# A nanobody against the anti-CBASS protein Acb1

The surface covered by this nanobody lay across several strands of the phage anti-CBASS protein Acb1 and the loops around them. The strands offered a mixture of hydrophobic, polar and basic side chains, while the loops were rich in aspartate. All the structures and binding effects described here were predicted by computation, and none was measured.

Target sequence: MSDKGGLWRVFPDYDSEEMMIKLNMAIGVDPDDDGVPDELHVTLAYDETNPDVEAEVNHPGEFFATVTGVELFGEGQDKILVLVLESPDLCAEHDRIHACGAAKFSHSPYRPHVTLLKRAKDSQVEYLNQIIQHPGRPPITLRFIDEDRKMLDKRS

Starting nanobody: QVQLQESGGGLVQAGGSLRLSCAASGSGFLVDRMGWYRQAPGKEREQVAGIGTNGKTKYADSVKGRFTISRDNDTVYLQMNSLKPEDTAVYYCAADIIPLGGLDLYKHYWGQGTQVTVSS

Structure prediction before any mutation:
Amino acid sequence: MSDKGGLWRVFPDYDSEEMMIKLNMAIGVDPDDDGVPDELHVTLAYDETNPDVEAEVNHPGEFFATVTGVELFGEGQDKILVLVLESPDLCAEHDRIHACGAAKFSHSPYRPHVTLLKRAKDSQVEYLNQIIQHPGRPPITLRFIDEDRKMLDKRS
Amino acid sequence: QVQLQESGGGLVQAGGSLRLSCAASGSGFLVDRMGWYRQAPGKEREQVAGIGTNGKTKYADSVKGRFTISRDNDTVYLQMNSLKPEDTAVYYCAADIIPLGGLDLYKHYWGQGTQVTVSS
Repeated sequence: MSDKGGLWRVFPDYDSEEMMIKLNMAIGVDPDDDGVPDELHVTLAYDETNPDVEAEVNHPGEFFATVTGVELFGEGQDKILVLVLESPDLCAEHDRIHACGAAKFSHSPYRPHVTLLKRAKDSQVEYLNQIIQHPGRPPITLRFIDEDRKMLDKRS
Repeated sequence: QVQLQESGGGLVQAGGSLRLSCAASGSGFLVDRMGWYRQAPGKEREQVAGIGTNGKTKYADSVKGRFTISRDNDTVYLQMNSLKPEDTAVYYCAADIIPLGGLDLYKHYWGQGTQVTVSS
């Protein structure tokens, strides 16, 4: 019996992380800026209410994704800039974990993404989308590896 | 609801040491990056040090070599050595909080602050 919930994630390979760093630098954000998440990742699934979810991490996992653009998530002054992905690989892994009983996502369908910047501005999204979604530019492909499961301890 | 509780401030003579601590408490969230900021009277709040869940640290140039940030789960510490009068300020614990119902949403939370006074 798992006595805790879980957070399943995958992490970019070196070249993919470098590409995401370059995207932030294009909007004037250094890699050591406090708004940059410590670990760039894709969340595959999470469940805080079912401690018995038994989904093994996929080793050695390899997941390809194509960047389709950027969006702002959230409201107010805590909006986050996310890199939106198209990825049959990530969606399949999400579905596998979900079939094992991880059912905490409140929205369907699953939308794979990476948070690039916390406390982001609308103008930063507009600028990046002009670059990413320009019809004459080749798509950006990212590679994710090293799936892990972080246990979610409840605080009291 | 998230609470950040600082402790360890006080009065100390120049050259002395203090250790600050701050724990995040509550439910329904994960704690991402934690850190310390300070604000002296009439000055803007500035970052002193930060630490991620992966252990990576960042320090202001003015405190490098004198201050050490460390972390144990959702508790962050700041060891302040070789204190100078210019370190006098209110020190604030800060954390990026991720509500569990929306893992792609980050919120930045502050503690109430603890006074550090360094006398010459």

Numbering runs sequentially along each chain and follows no antibody scheme. Every swap was made in the binder, on the best design so far, called the incumbent.

## The binder's CDR3 and CDR1 loops

The first design carried D104S in CDR3. The starting nanobody could not be placed reliably on the target, so D104 had no assignable partners. Compared with the incumbent, the swap produced roughly equivalent predicted binding and was not kept. Placement remained uncertain with a small, neutral serine in place of the acid.

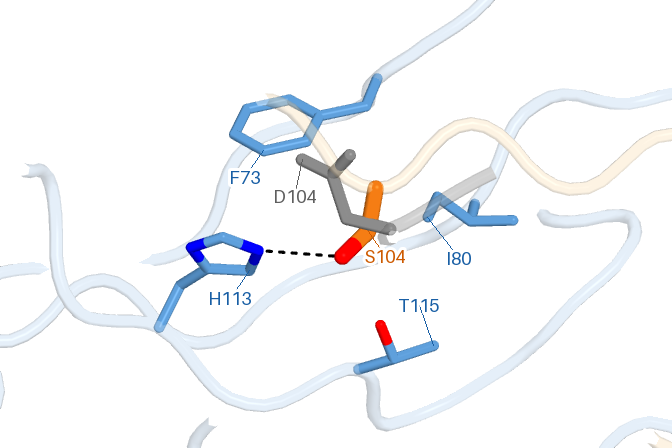
Binder swap D104S, with the old side chain in gray, the new one in orange, and target F73, I80, H113 and T115 in blue. The close-ups each come from a single predicted structure, whose polar contacts are dashed; the description keeps to bonds found in a majority of the models.

Y106F removed the hydroxyl from a CDR3 tyrosine whose partners were likewise unknown. Modelled binding by this variant resembled that of the incumbent, which stayed in place. No dependable pose emerged, and the hydroxyl seemed to matter little at this stage.

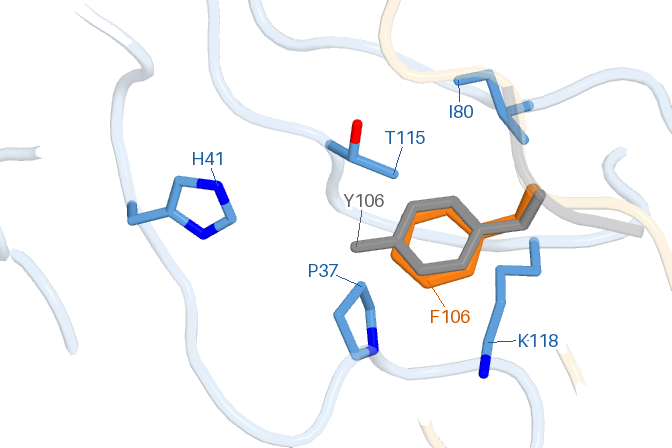
Y106F, shown with target P37, H41, I80, T115 and K118.

D104V returned to the unplaced CDR3 aspartate with a branched, hydrophobic side chain. Scoring it suggested poorer binding to the target. There were no trustworthy contacts to explain this, although the contrast with serine hinted that the position preferred a polar residue.

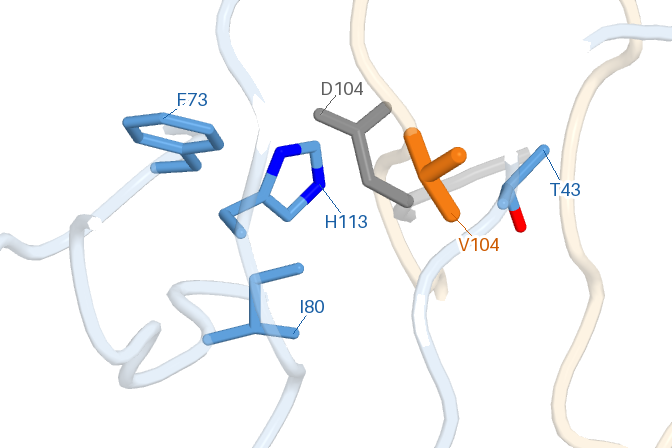
D104V, shown with target T43, F73, I80 and H113.

L30W/R33Y put aromatic rings at two CDR1 positions, neither with established contacts. The model indicated impaired binding. The pose was again unresolved, and the cost could not be divided between the extra bulk at position 30 and the lost charge at position 33.

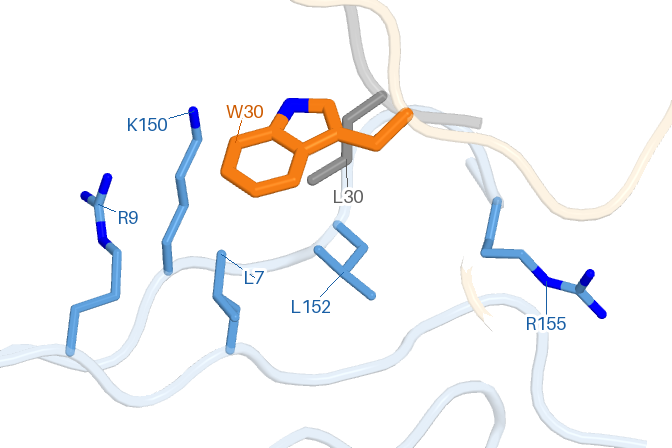
The L30W swap, shown with target L7, R9, K150, L152 and R155.

Y106N exchanged the CDR3 tyrosine, still without known partners, for a small amide. This produced looser predicted binding than the incumbent's, with no reliable placement. Since phenylalanine had been tolerated, the aromatic ring was probably the useful part of the tyrosine.

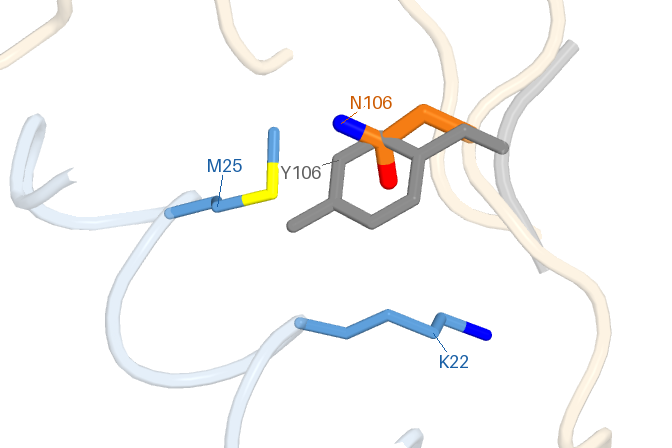
Y106N, with the old binder laid onto the new pose and target K22 and M25 drawn.

R33K replaced the CDR1 arginine, whose contacts were undefined, with another positive residue. Predicted binding surpassed that of the incumbent, and this design took its place. The nanobody now had a credible pose. Its K33 rested against target D34 and D38, formed a salt bridge with D38 and hydrogen-bonded to the backbone of V36, although the target's positive K118 was close by. Because charge was conserved, lysine's compact tip may simply have settled into this acidic loop more readily in the starting background.

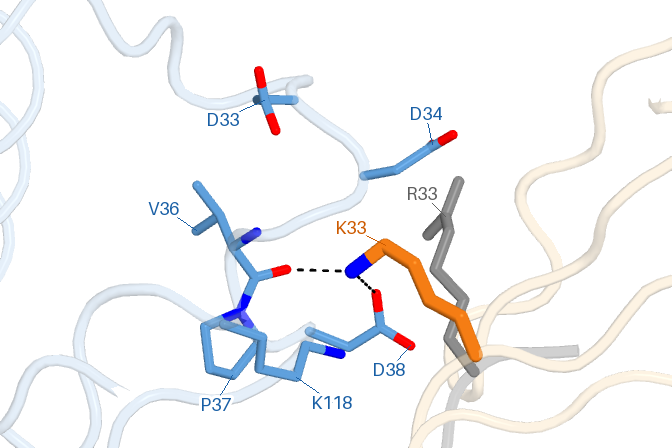
R33K, shown with target D33, D34, V36, P37, D38 and K118.

## Around the target's strands and charged loops

G101R, made with K33 in place, added a long, positive side chain to a CDR3 glycine that only grazed target Y46 and S106. Scoring suggested far poorer binding, and the pose became uncertain. The loop as it then stood may have lacked room for arginine or relied on glycine's flexibility.

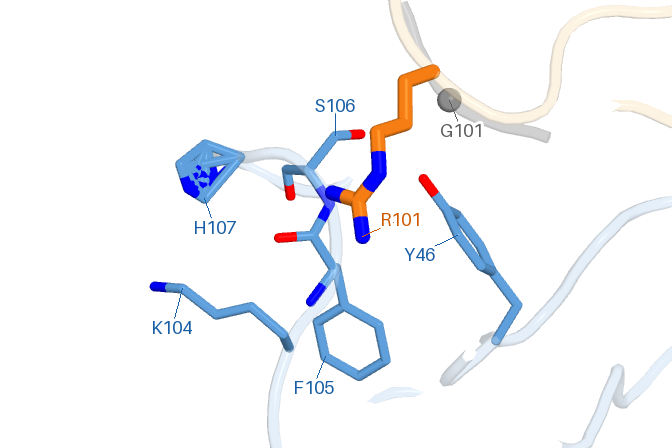
G101R laid onto the earlier design's pose, with target Y46, K104, F105, S106 and H107.

D32R reversed a charge in CDR1. Binder D32 had formed a salt bridge with target K118 and a hydrogen bond to the backbone of target D38, despite lying near that residue's negative charge. The model returned severely impaired binding and no clear placement. Arginine probably turned the attraction to K118 into repulsion, outweighing anything the nearby acids could offer.

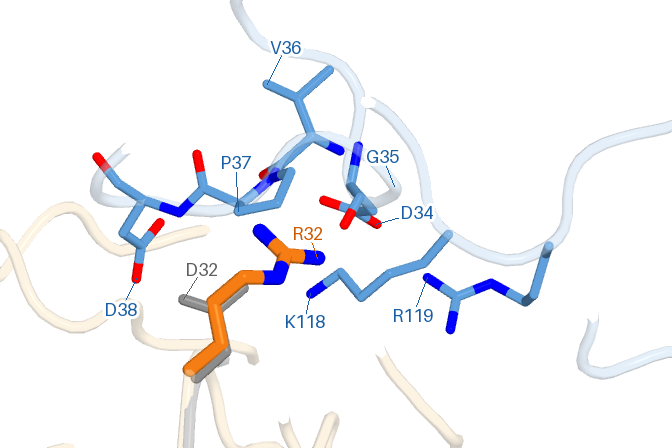
D32R laid onto the earlier design's pose, with target residues including D34, D38, K118 and R119.

F29W/I97Y enlarged one residue each in CDR1 and CDR3. F29 had lain against target R155 and made a backbone hydrogen bond to it, while I97 had no persistent target partner. Together the swaps produced much looser predicted binding than the incumbent's, and the pose lost definition. Tryptophan could have disturbed the fit against R155, or tyrosine the shape of CDR3, but neither was tested alone.

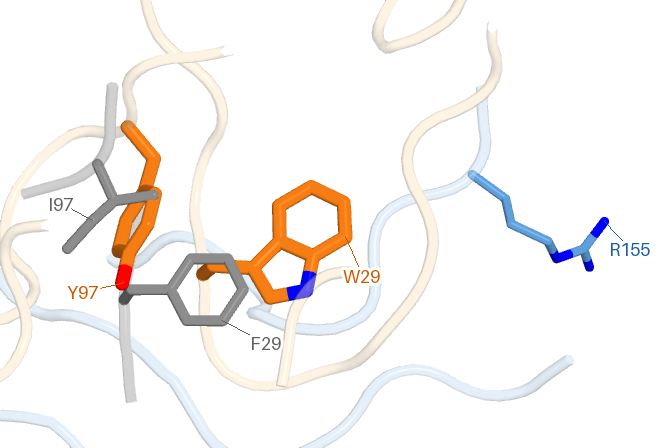
F29W/I97Y, shown with target R155.

H108F changed a CDR3 histidine that lightly brushed target D78 and R119. Computed binding by the variant trailed that of the incumbent, and its position on the target was uncertain. Phenylalanine lacks histidine's hydrogen-bonding nitrogens and may have suited these charged neighbours less well, though such faint contacts were thin evidence.

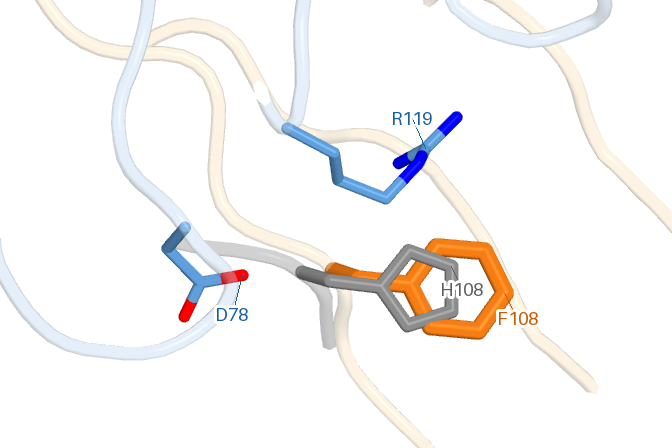
H108F, shown with target D78 and R119.

P99D replaced a CDR3 proline that made no lasting contact with the target. Scoring suggested far better binding, and R33K/P99D became the incumbent. D99 had no lasting target contact either, but the residues after it shifted. Binder L103 gained a backbone hydrogen bond to target H113, binder D104 a hydrogen bond to target T43, and binder L105 a contact with the ring of target F73. Meanwhile, binder L100, L103 and Y106 lost their packing against target L152, H113 and D78, respectively.

The benefit was therefore probably indirect. Proline restricts the backbone, and replacing it may have let CDR3 seat itself differently. Whether aspartate's charge also mattered was not tested.

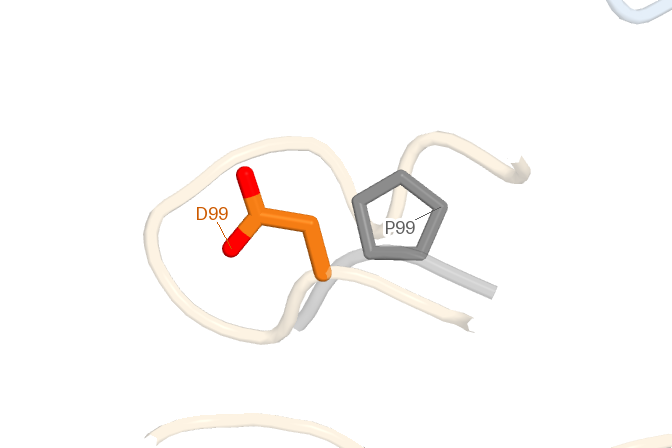
P99D, with no target residue near enough to be drawn.

## CDR2 and the target's acidic loop

G52I/K56D altered two CDR2 residues. G52 had just reached target D38, and K56 had formed a salt bridge with the target's own D32. The prediction was for greatly impaired binding, without a dependable pose. Aspartate at position 56 would have faced another acid, and isoleucine might have crowded target D38. Either or both could have been responsible.

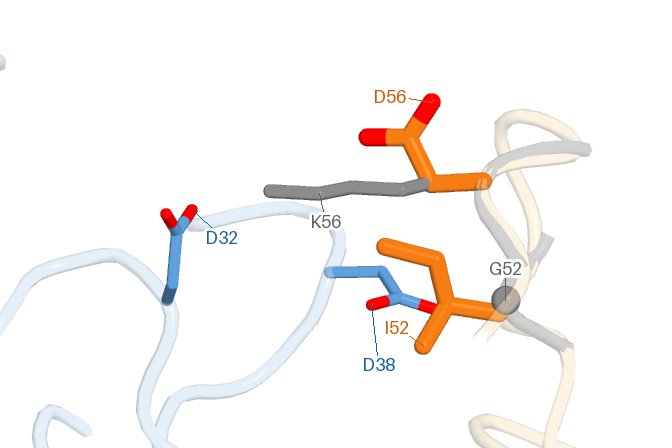
G52I/K56D laid onto the earlier design's pose, with target D32 and D38.

## The patch at target Y46 and E48

G28N/G101R gave side chains to two glycines. In CDR1, G28 had made a backbone hydrogen bond to target E48, while in CDR3, G101 had only skimmed target S106. The pair produced tighter predicted binding than the incumbent's, and both swaps were carried forward.

Binder N28 hydrogen-bonded to target Y46 and E48 and lay against Y46, and binder R101 formed a salt bridge with E48. Elsewhere, framework Q47 gained a hydrogen bond to target D34, and binder L103 regained its packing against target H113. An amide and an arginine are natural partners for a glutamate, yet G101R alone had fared very badly before P99D was present. The rearranged CDR3 or the new asparagine may have accommodated the arginine, but neither swap in this pair could be credited separately.

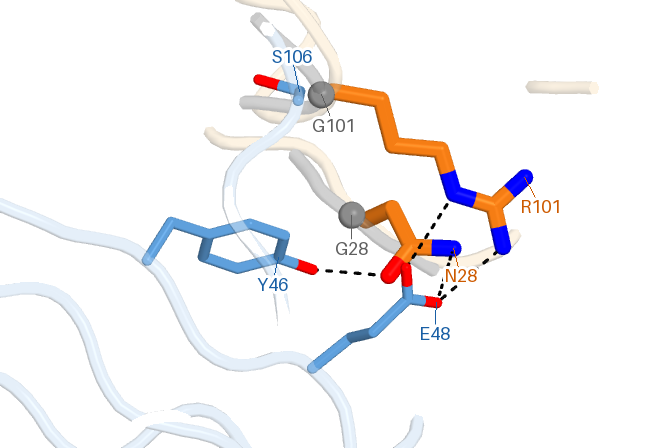
G28N/G101R, shown with target Y46, E48 and S106.

## The charges around target K118

K33R restored the original CDR1 arginine. The lysine had been nestled against target D34 and D38, with a salt bridge to D38, a hydrogen bond to the V36 backbone and target K118 nearby. Predicted binding resembled that of the incumbent, so lysine stayed. Arginine leaned on target D34 and made its salt bridge there instead. With the other swaps in place, either positive residue apparently served, and lysine's earlier advantage seemed to depend on its background.

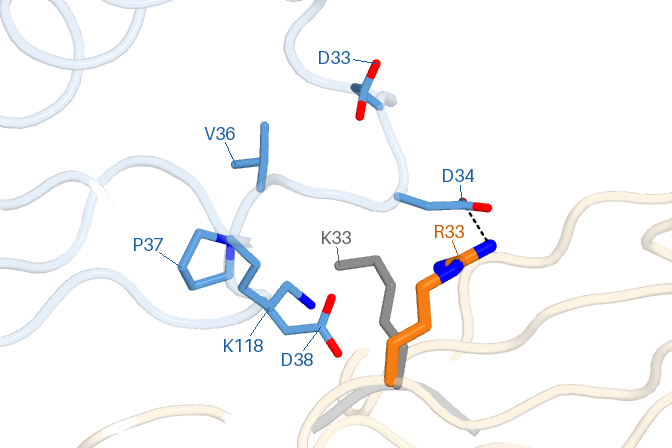
K33R, shown with target D33, D34, V36, P37, D38 and K118.

D96K reversed the charge of a CDR3 aspartate that had sat against target K118 and formed salt bridges with both K118 and R119. The model reported strongly impaired binding. The nanobody adopted a different pose, in which K96 had no stable target partner. Losing the salt bridges and bringing a positive charge toward two others was the likely cause.

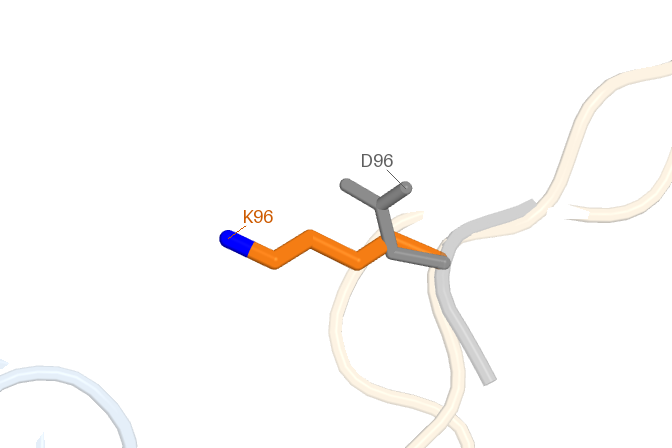
D96K, with the old binder laid onto the new pose and no target residue near enough to be drawn.

## The whole interface

The best design was G28N/R33K/P99D/G101R. It was predicted to bind far better than the starting nanobody, and its interface was modelled with confidence.

Final nanobody: QVQLQESGGGLVQAGGSLRLSCAASGSNFLVDKMGWYRQAPGKEREQVAGIGTNGKTKYADSVKGRFTISRDNDTVYLQMNSLKPEDTAVYYCAADIIDLRGLDLYKHYWGQGTQVTVSS

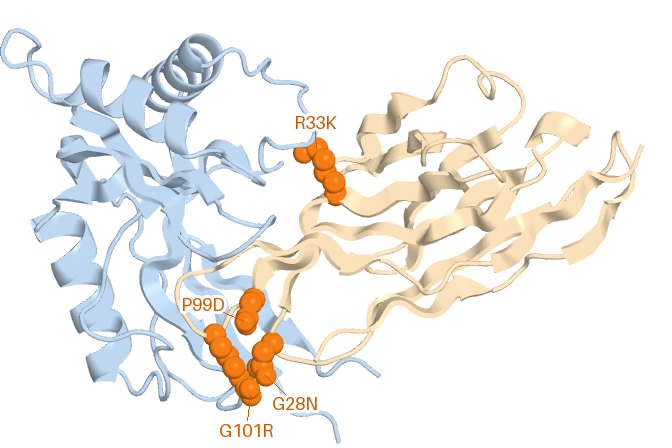
The final complex, with the target in pale blue, the binder in pale orange and the side chains that differ from the start as orange spheres.

The predictions favored charges matched to each local patch. Binder K33, K56 and K58 met the acidic loop containing target D32, D34 and D38, with arginine also acceptable at position 33 in the final background. Binder D32 and D96 paired with target K118, and D96 also with R119. At target Y46 and E48, the favored combination was binder N28 with R101, tested only with D99 present.

In CDR3, the predictions favored aspartate over proline at position 99, apparently for its effect on the loop. Binder L100, L103, L105 and Y106 supplied hydrophobic packing over target residues including L7, Y46, F73 and I80, although these leucines were never varied. The early designs, with their uncertain poses, pointed to a polar residue at binder position 104 and an aromatic ring at 106.

The predictions argued against positive charge at binder positions 32 and 96, valine at 104, asparagine at 106, phenylalanine at 108, and arginine at 101 without the accompanying swaps. They also disfavored L30W/R33Y, F29W/I97Y and G52I/K56D, each judged only as a pair. Overall, they favored a well-seated, largely hydrophobic CDR3 tip flanked by charges complementary to the target's.